Nanobody design against Peptidase M15

The starting design was a nanobody (VHH) modelled against Peptidase M15 from Actinomycetes, whose sequence here may cover only one domain. Every structure and effect on binding was computed from predicted complexes, and none was measured.

Target: MAGDQFLNATLEVKRKFIRRKAGEMGLTVTSEYRNDPNSFHGKNRAIDVAGAPAAMARFFRAFEPLAREKKGVRELFYDPVGAWDNFQRIPPVGGHSDHVHIAFDPPPTSS

Starting design: QVQLQESGGGLVQPGGSLRLSCAASGTPLSTYFLGWYRQAPGKERELVASIYRGVRTYYAESVEGRFTISRDNVKNTLYLQMNSLKPEDTAMYYCRDGGRGSWGQGTQVTVSS

A model of the two together, with the target as the first chain:
Amino acid sequence: MAGDQFLNATLEVKRKFIRRKAGEMGLTVTSEYRNDPNSFHGKNRAIDVAGAPAAMARFFRAFEPLAREKKGVRELFYDPVGAWDNFQRIPPVGGHSDHVHIAFDPPPTSS
Amino acid sequence: QVQLQESGGGLVQPGGSLRLSCAASGTPLSTYFLGWYRQAPGKERELVASIYRGVRTYYAESVEGRFTISRDNVKNTLYLQMNSLKPEDTAMYYCRDGGRGSWGQGTQVTVSS
């Protein structure tokens, strides 16, 4: 899915795409929705995936362009490889060595 | 525009304590990710402590048991309580709010005998 296609996709289409990419890489979805209004998981805008370290690294790198280029990935965390937050690369955030966290935006309004 | 303002740094003796504050103006502090980082001269900025997924905390090994991260949503402020300070804790300390994707300007902590 090209960057603009992901950016403009509905949240459900984004979730389906992320789940499909995780499955293609042999990763298990370990978290999506939580009853936790204080997180992206509570807003159904985040997915955690886990599996072999190499697969988690590949998943992180596959989504990195969408975080870097402001194409709908708001957070992307995997301590061994890196962290992206609000479209900026930052030092690792801690607590993310055993999974990759991805959070995503709804499509832009008025466009 | 939302700004983050760090405060509470200063000069202390080894074994001393400080509490850093990170006050946010405008929108509330993020419920996604909040963190304290530090940068000593000639070194890269490194994670000290973070709050993730609303309430989950993480501490760097070098500060575990000595520092405590917390937040007060009413005051819209993130805190770092630093106890048993050591000379190696000397650095500029920065907060980051993941929802804003921004750094504060930093507050200097100097631990010197």

Numbering is sequential along each chain, not by an antibody scheme. The binder's CDR1 lay along the target's Asn38 to Lys43. In CDR2, Tyr52 and Tyr58 rested on the target's His96 and Gly94, while Arg53 formed a salt bridge with its Asp48. CDR3 supplied Arg96, paired with the target's Asp85. The binder's Phe33 and framework residues Tyr37, Leu47 and Trp103 covered the target loop from Ile90 to Val93.

Each trial made replacements in the parent, the best design so far, and was compared with it. Replacements were carried forward only where stated.

Trial 1. Y58W/R96S was predicted to weaken binding. In the parent, Tyr58 lay against the target's Gly94, and Arg96 engaged its Asp85, Gln88 and Ile90. The variant had no reliable pose. Serine lacks arginine's reach and charge, a plausible cause, although the bulkier tryptophan may also have contributed.

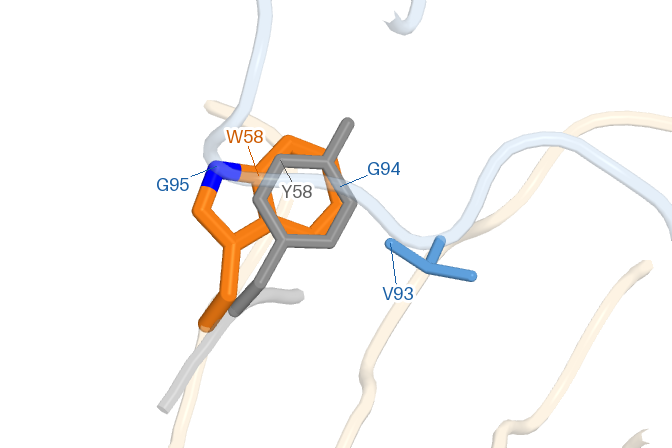
Y58W near the target's Val93, Gly94 and Gly95, with the old side chain gray, the new one orange and target residues blue. Dashes in these pictures mark polar contacts in a single prediction; the text counts only contacts that most of the models share.

Trial 2. With F33Y/R100T, predicted binding was weaker. The binder's Phe33 had covered the target's Val93, whereas Arg100 only grazed its Asn86. An added hydroxyl might suit that nonpolar contact poorly, but the variant's placement was uncertain and the two effects could not be separated.

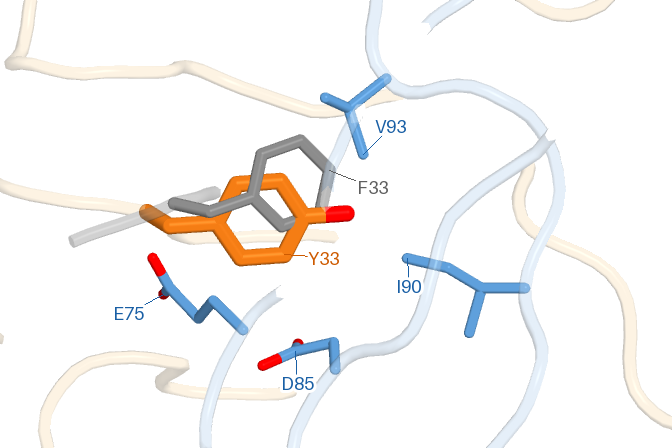
F33Y with the target's Glu75, Asp85, Ile90 and Val93.

Trial 3. Y32D/R100S gave weaker predicted binding. The binder's Tyr32 had rested on the target's Ser39 and Phe40 and hydrogen-bonded to its Lys43. The replacements removed that ring and shortened the peripheral Arg100. No dependable complex emerged to show which mattered.

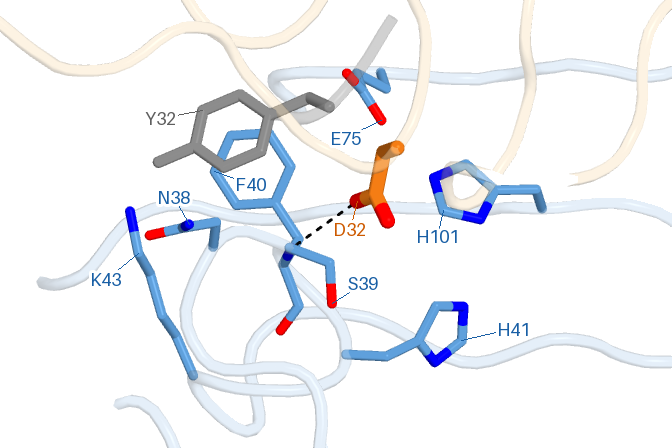
Y32D among the target's Ser39, Phe40, Lys43 and Glu75.

Trial 4. R53Y/G54A was predicted to weaken binding. The binder's Arg53 had bonded to the target's Asp48 and His99, despite lying beside the like-charged Arg34, while Gly54 had no lasting contact. The new pose was unresolved. Tyrosine may have fitted this polar site badly, or alanine may have restricted the CDR2 backbone.

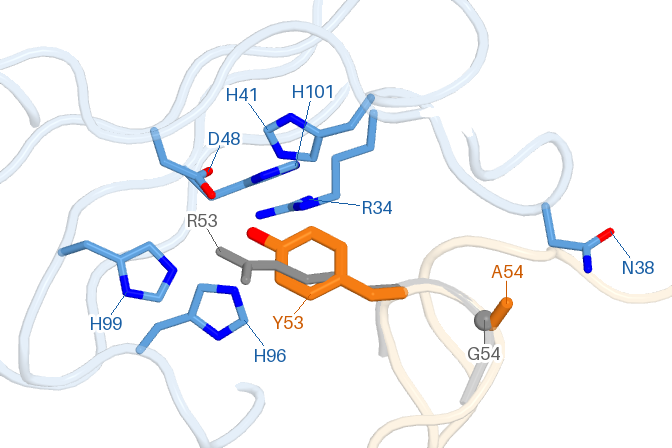
R53Y/G54A laid onto the parent's pose, near the target's Arg34, Asp48 and His99.

Trial 5. Y32D/Y52L made predicted binding much stronger, and the variant became the parent. Asp32 kept contact with the target's Ser39 and hydrogen-bonded to the backbone of its Phe40, though the Lys43 bond was lost and the like-charged Glu75 was close. Leu52 touched the target's Gly95 as well as His96. In CDR3, Gly99 and Gly101 gained backbone hydrogen bonds to the target's Asp85 and Asn86, respectively. Smaller side chains may have let the binder settle closer. Y32D had also appeared in trial 3, so its value seemed to depend on context, and neither replacement was tested alone.

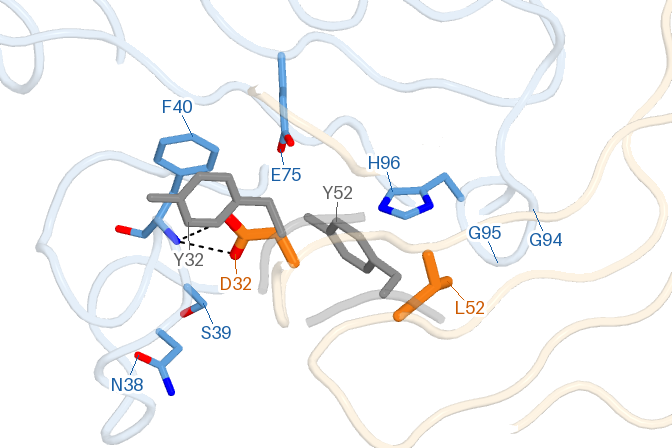
Y32D/Y52L with the target's Ser39, Phe40, Glu75, Gly95 and His96.

Trial 6. For D97N/G99A, predicted binding was much weaker. The binder's Asp97 had only brushed the target's Asp85, but Gly99 bonded to it through the backbone. The variant could not be placed with confidence. Either replacement might have disturbed the CDR3 shape supporting that bond.

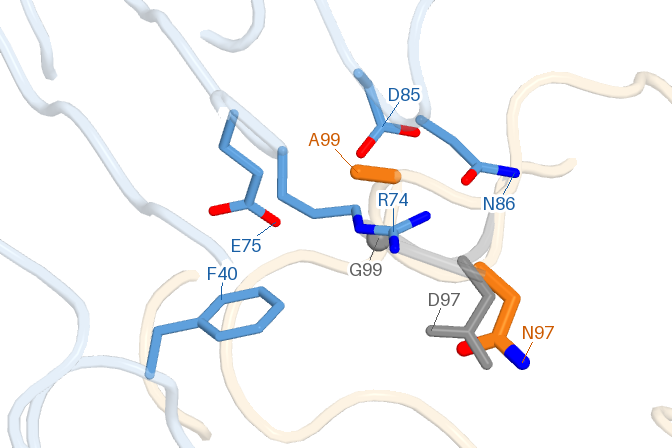
D97N/G99A laid onto the parent's pose, near the target's Glu75, Asp85 and Asn86.

Trial 7. S30H/G98N was predicted to weaken binding greatly. The binder's Ser30 had lain at the edge of the target's Asn38, and Gly98 at the edge of its Glu75 and Asp85. Such faint contacts did not explain the loss of a clear pose, though a side chain at position 98 might have crowded CDR3.

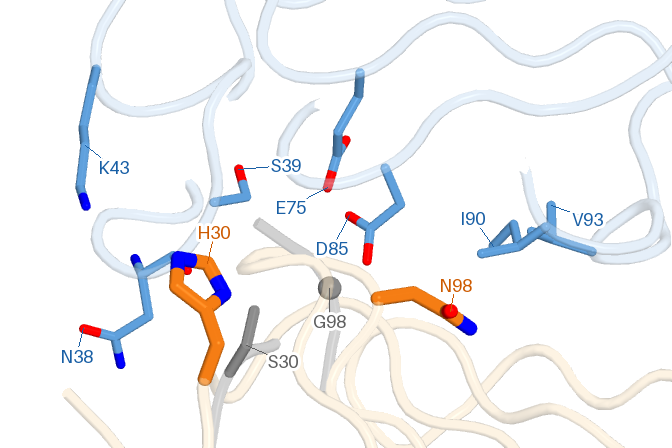
S30H/G98N laid onto the parent's pose, near the target's Asn38, Glu75 and Asp85.

Trial 8. R53G/S102T left predicted binding about the same and was not kept. In this parent, Arg53 leaned on the target's Arg34 without the earlier salt bridge, and Gly53 merely skimmed its Asp36. Thr102 lost serine's faint contact with the target's Gln88, and the binder's Gly99 lost its bond to Asp85. Relief of repulsion between the arginines may have offset these losses.

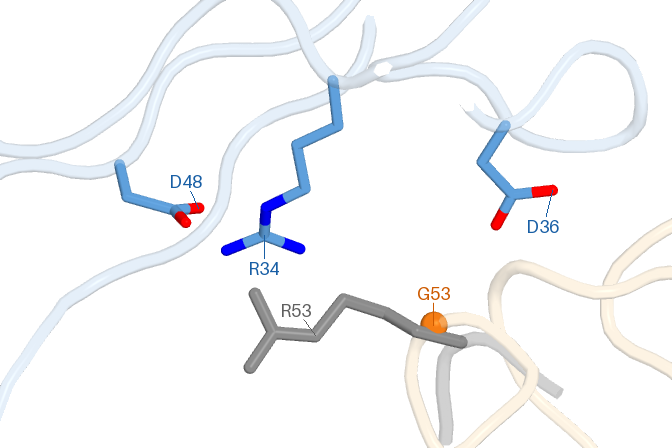
R53G with the target's Arg34, Asp36 and Asp48.

Trial 9. S30Q was predicted to strengthen binding and was carried forward. Where serine had hardly reached the target's Asn38, Gln30 lay against its Phe40 and hydrogen-bonded to its Glu75. The binder's Asp32 also gained a hydrogen bond to the target's Ser39. This lone replacement probably worked because glutamine was long enough to meet the ring and carried an amide suited to the carboxylate.

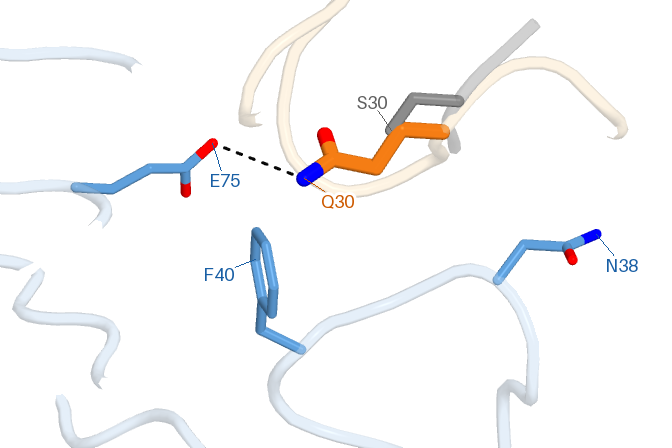
S30Q with the target's Asn38, Phe40 and Glu75.

Trial 10. With G99A, predicted binding was much weaker. The parent's Gly99 backbone now bonded to both Glu75 and Asp85 of the target, and adding a methyl group left no trustworthy pose. The loop probably needed glycine's small size or backbone freedom. This replacement alone could have accounted for trial 6.

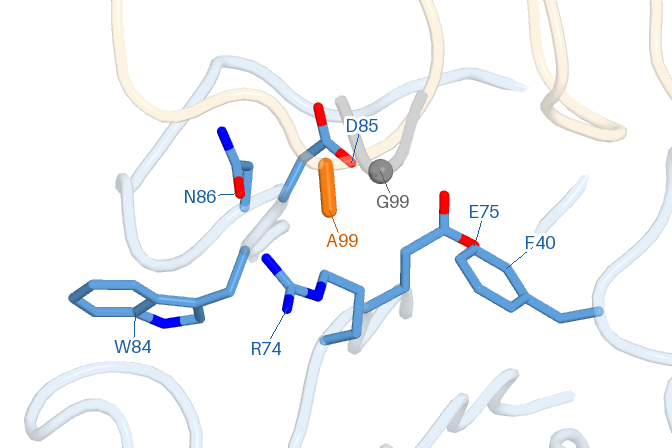
G99A laid onto the parent's pose, near the target's Glu75, Asp85 and Asn86.

Trial 11. F33Y was predicted to weaken binding sharply. The binder's Phe33 had nestled against the target's Phe77 and Val93, and the variant had no settled placement. The only difference was a hydroxyl, which suggested that this nonpolar site offered it neither room nor a bonding partner. That reading also fitted trial 2.

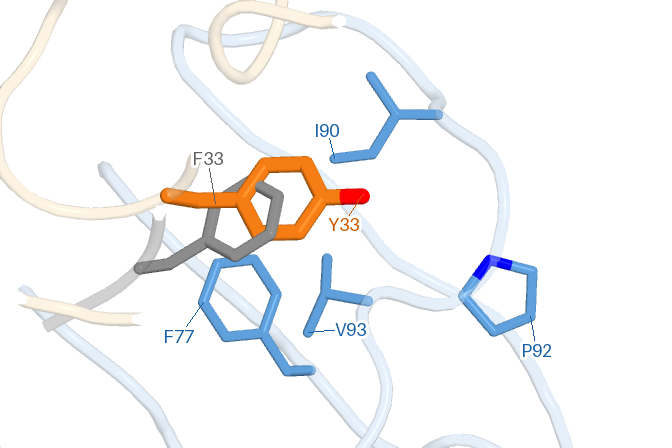
F33Y with the target's Phe77, Ile90, Pro92 and Val93.

Trial 12. R53G/S102L gave much weaker predicted binding. Arg53 had regained its salt bridge with the target's Asp48 in this parent, and glycine gave that up. Leu102 found no stable contact. The binder's Gly99 and Gly101 also lost their backbone bonds to the target's Glu75 and Asn86. Since R53G was tolerated in trial 8, the difference may have come from the changed parent or from leucine disturbing CDR3.

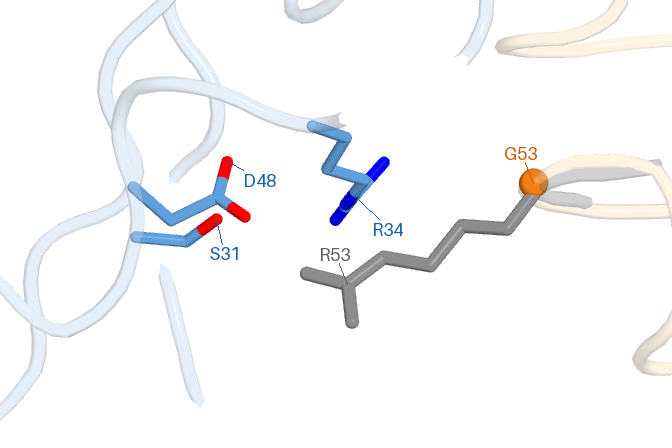
R53G with the target's Ser31, Arg34 and Asp48.

Trial 13. Predicted binding was much weaker with L29V/Y58K. The binder's Leu29 had scarcely met the target's Asn38, while Tyr58 covered its Gly94. No convincing pose remained. A flat ring may suit the exposed backbone of a glycine better than flexible lysine does, but valine could also have altered CDR1.

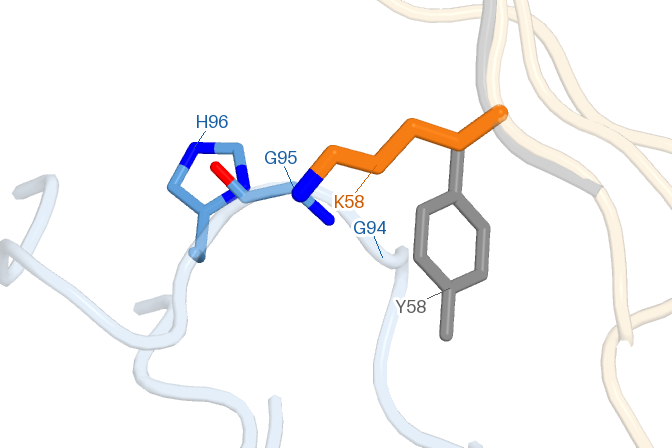
Y58K laid onto the parent's pose, near the target's Gly94, Gly95 and His96.

Trial 14. D97K was predicted to weaken binding greatly. The binder's Asp97 had only marginal contact with the target's Asp85, and a positive charge might have seemed a better match. Yet the variant had no well-defined pose. The contacts did not explain this, and aspartate may instead have supported the shape of CDR3.

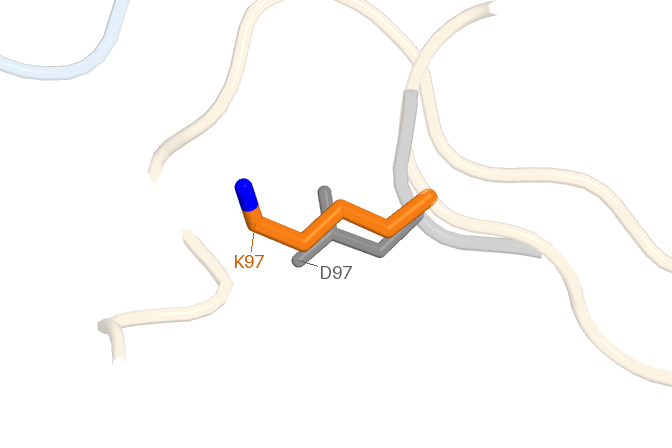
D97K laid onto the parent's pose, with no target residue close enough to be drawn.

Trial 15. F33Y/R96M made predicted binding much weaker, and the pose became uncertain. The binder's Phe33 had met the target's Phe77 and Val93, while Arg96 bonded to its Asp85 and Gln88 and rested on Ile90. Methionine could offer nonpolar contact but no salt bridge. However, F33Y alone had already caused a large predicted loss, so the cost of R96M remained unknown.

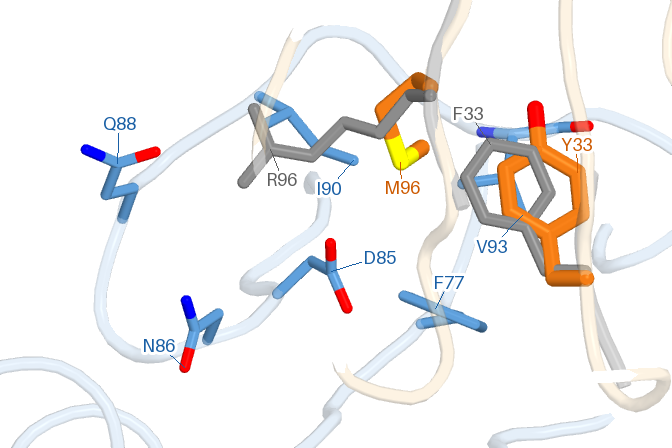
F33Y/R96M laid onto the parent's pose, near the target's Phe77, Asp85, Gln88 and Val93.

Trial 16. R53Q/R100Y gave stronger predicted binding, and this variant became the parent. Gln53 kept contact with the target's Arg34, shedding both the charge repulsion and the Asp48 salt bridge. Arg100 had only skirted the target's Asn86, whereas Tyr100 bonded to it through the backbone, lay against its Phe40 and Arg74, and hydrogen-bonded to its Arg45. Neutral residues plausibly suited these arginine-bearing patches better. The new contacts pointed to Tyr100, but neither replacement was isolated.

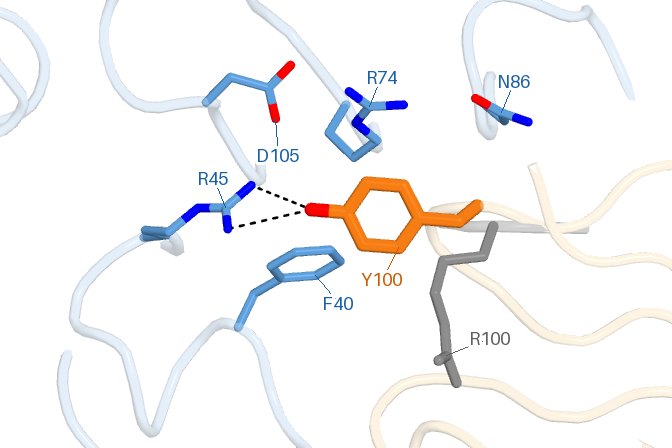
R100Y with the target's Phe40, Arg45, Arg74 and Asn86.

Trial 17. Q30L/Y100W was predicted to weaken binding markedly. Leu30 still touched the target's Phe40 but could not keep glutamine's hydrogen bond to its Glu75. Trp100 lost tyrosine's contacts with the target's Phe40, Arg74 and Arg45, and only glanced off Asn86. Both positions seemed to need a well-placed polar tip, though their shares of the loss were unknown.

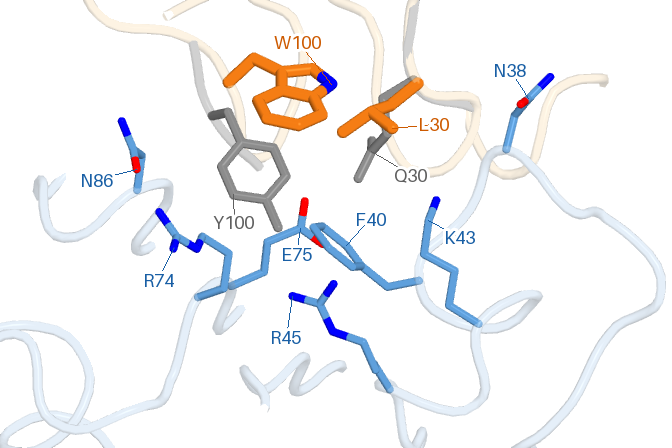
Q30L/Y100W with the target's Phe40, Arg45, Arg74, Glu75 and Asn86.

Trial 18. With L52Q/Y58S, predicted binding was much weaker. Gln52 traded leucine's close fit against the target's Gly95 and His96 for hydrogen bonds to His96 and the backbone of Val93 and Gly94. Ser58 lost tyrosine's contact with the target's Gly94. The added bonds apparently did not repay the lost packing, perhaps because water could satisfy those groups equally well.

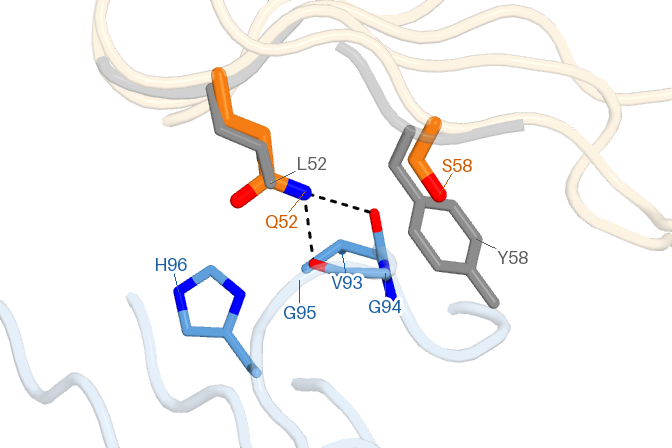
L52Q/Y58S with the target's Val93, Gly94, Gly95 and His96.

The best design overall came from trial 16 and carried S30Q/Y32D/Y52L/R53Q/R100Y. Its predicted binding was much stronger than that of the starting design, and its interface was modelled with confidence.

Final design: QVQLQESGGGLVQPGGSLRLSCAASGTPLQTDFLGWYRQAPGKERELVASILQGVRTYYAESVEGRFTISRDNVKNTLYLQMNSLKPEDTAMYYCRDGGYGSWGQGTQVTVSS

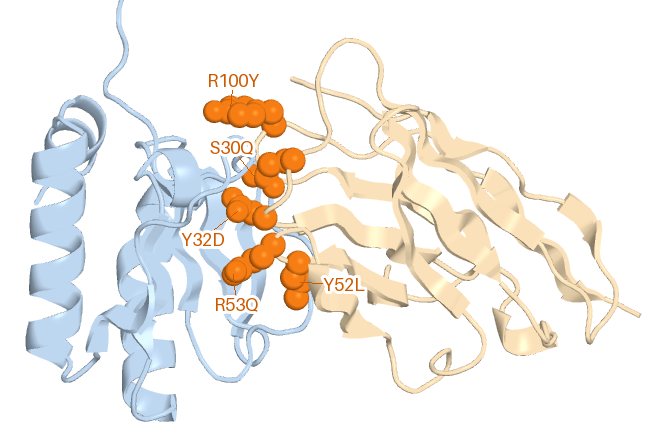
The whole final complex, with the target pale blue, the binder pale orange and side chains that differ from the start as orange spheres.

For this target, the predictions favored nonpolar cover over Phe77 and the Ile90 to His96 loop, supplied by the binder's Phe33, Leu52 and Tyr58 with framework support. Around the target's Phe40, they favored side chains that both pack and hydrogen-bond: Gln30 reaching the target's Glu75, and Tyr100 reaching its Arg45. Asp32 bonded to the target's Ser39 and Phe40, and neutral Gln53 sat comfortably beside its Arg34. At the target's Asp85 and Asn86, the favored arrangement was the binder's positive Arg96 with backbone bonds from a glycine-rich CDR3.

The clearest things to avoid, each predicted to weaken binding greatly on its own, were tyrosine at binder position 33, lysine at 97 and alanine at 99. Evidence from paired replacements was less certain, but it argued against giving up Arg96, Tyr58 or Gly98, putting a polar residue at 52, or trading the polar tips at 30 and 100 for hydrophobic bulk.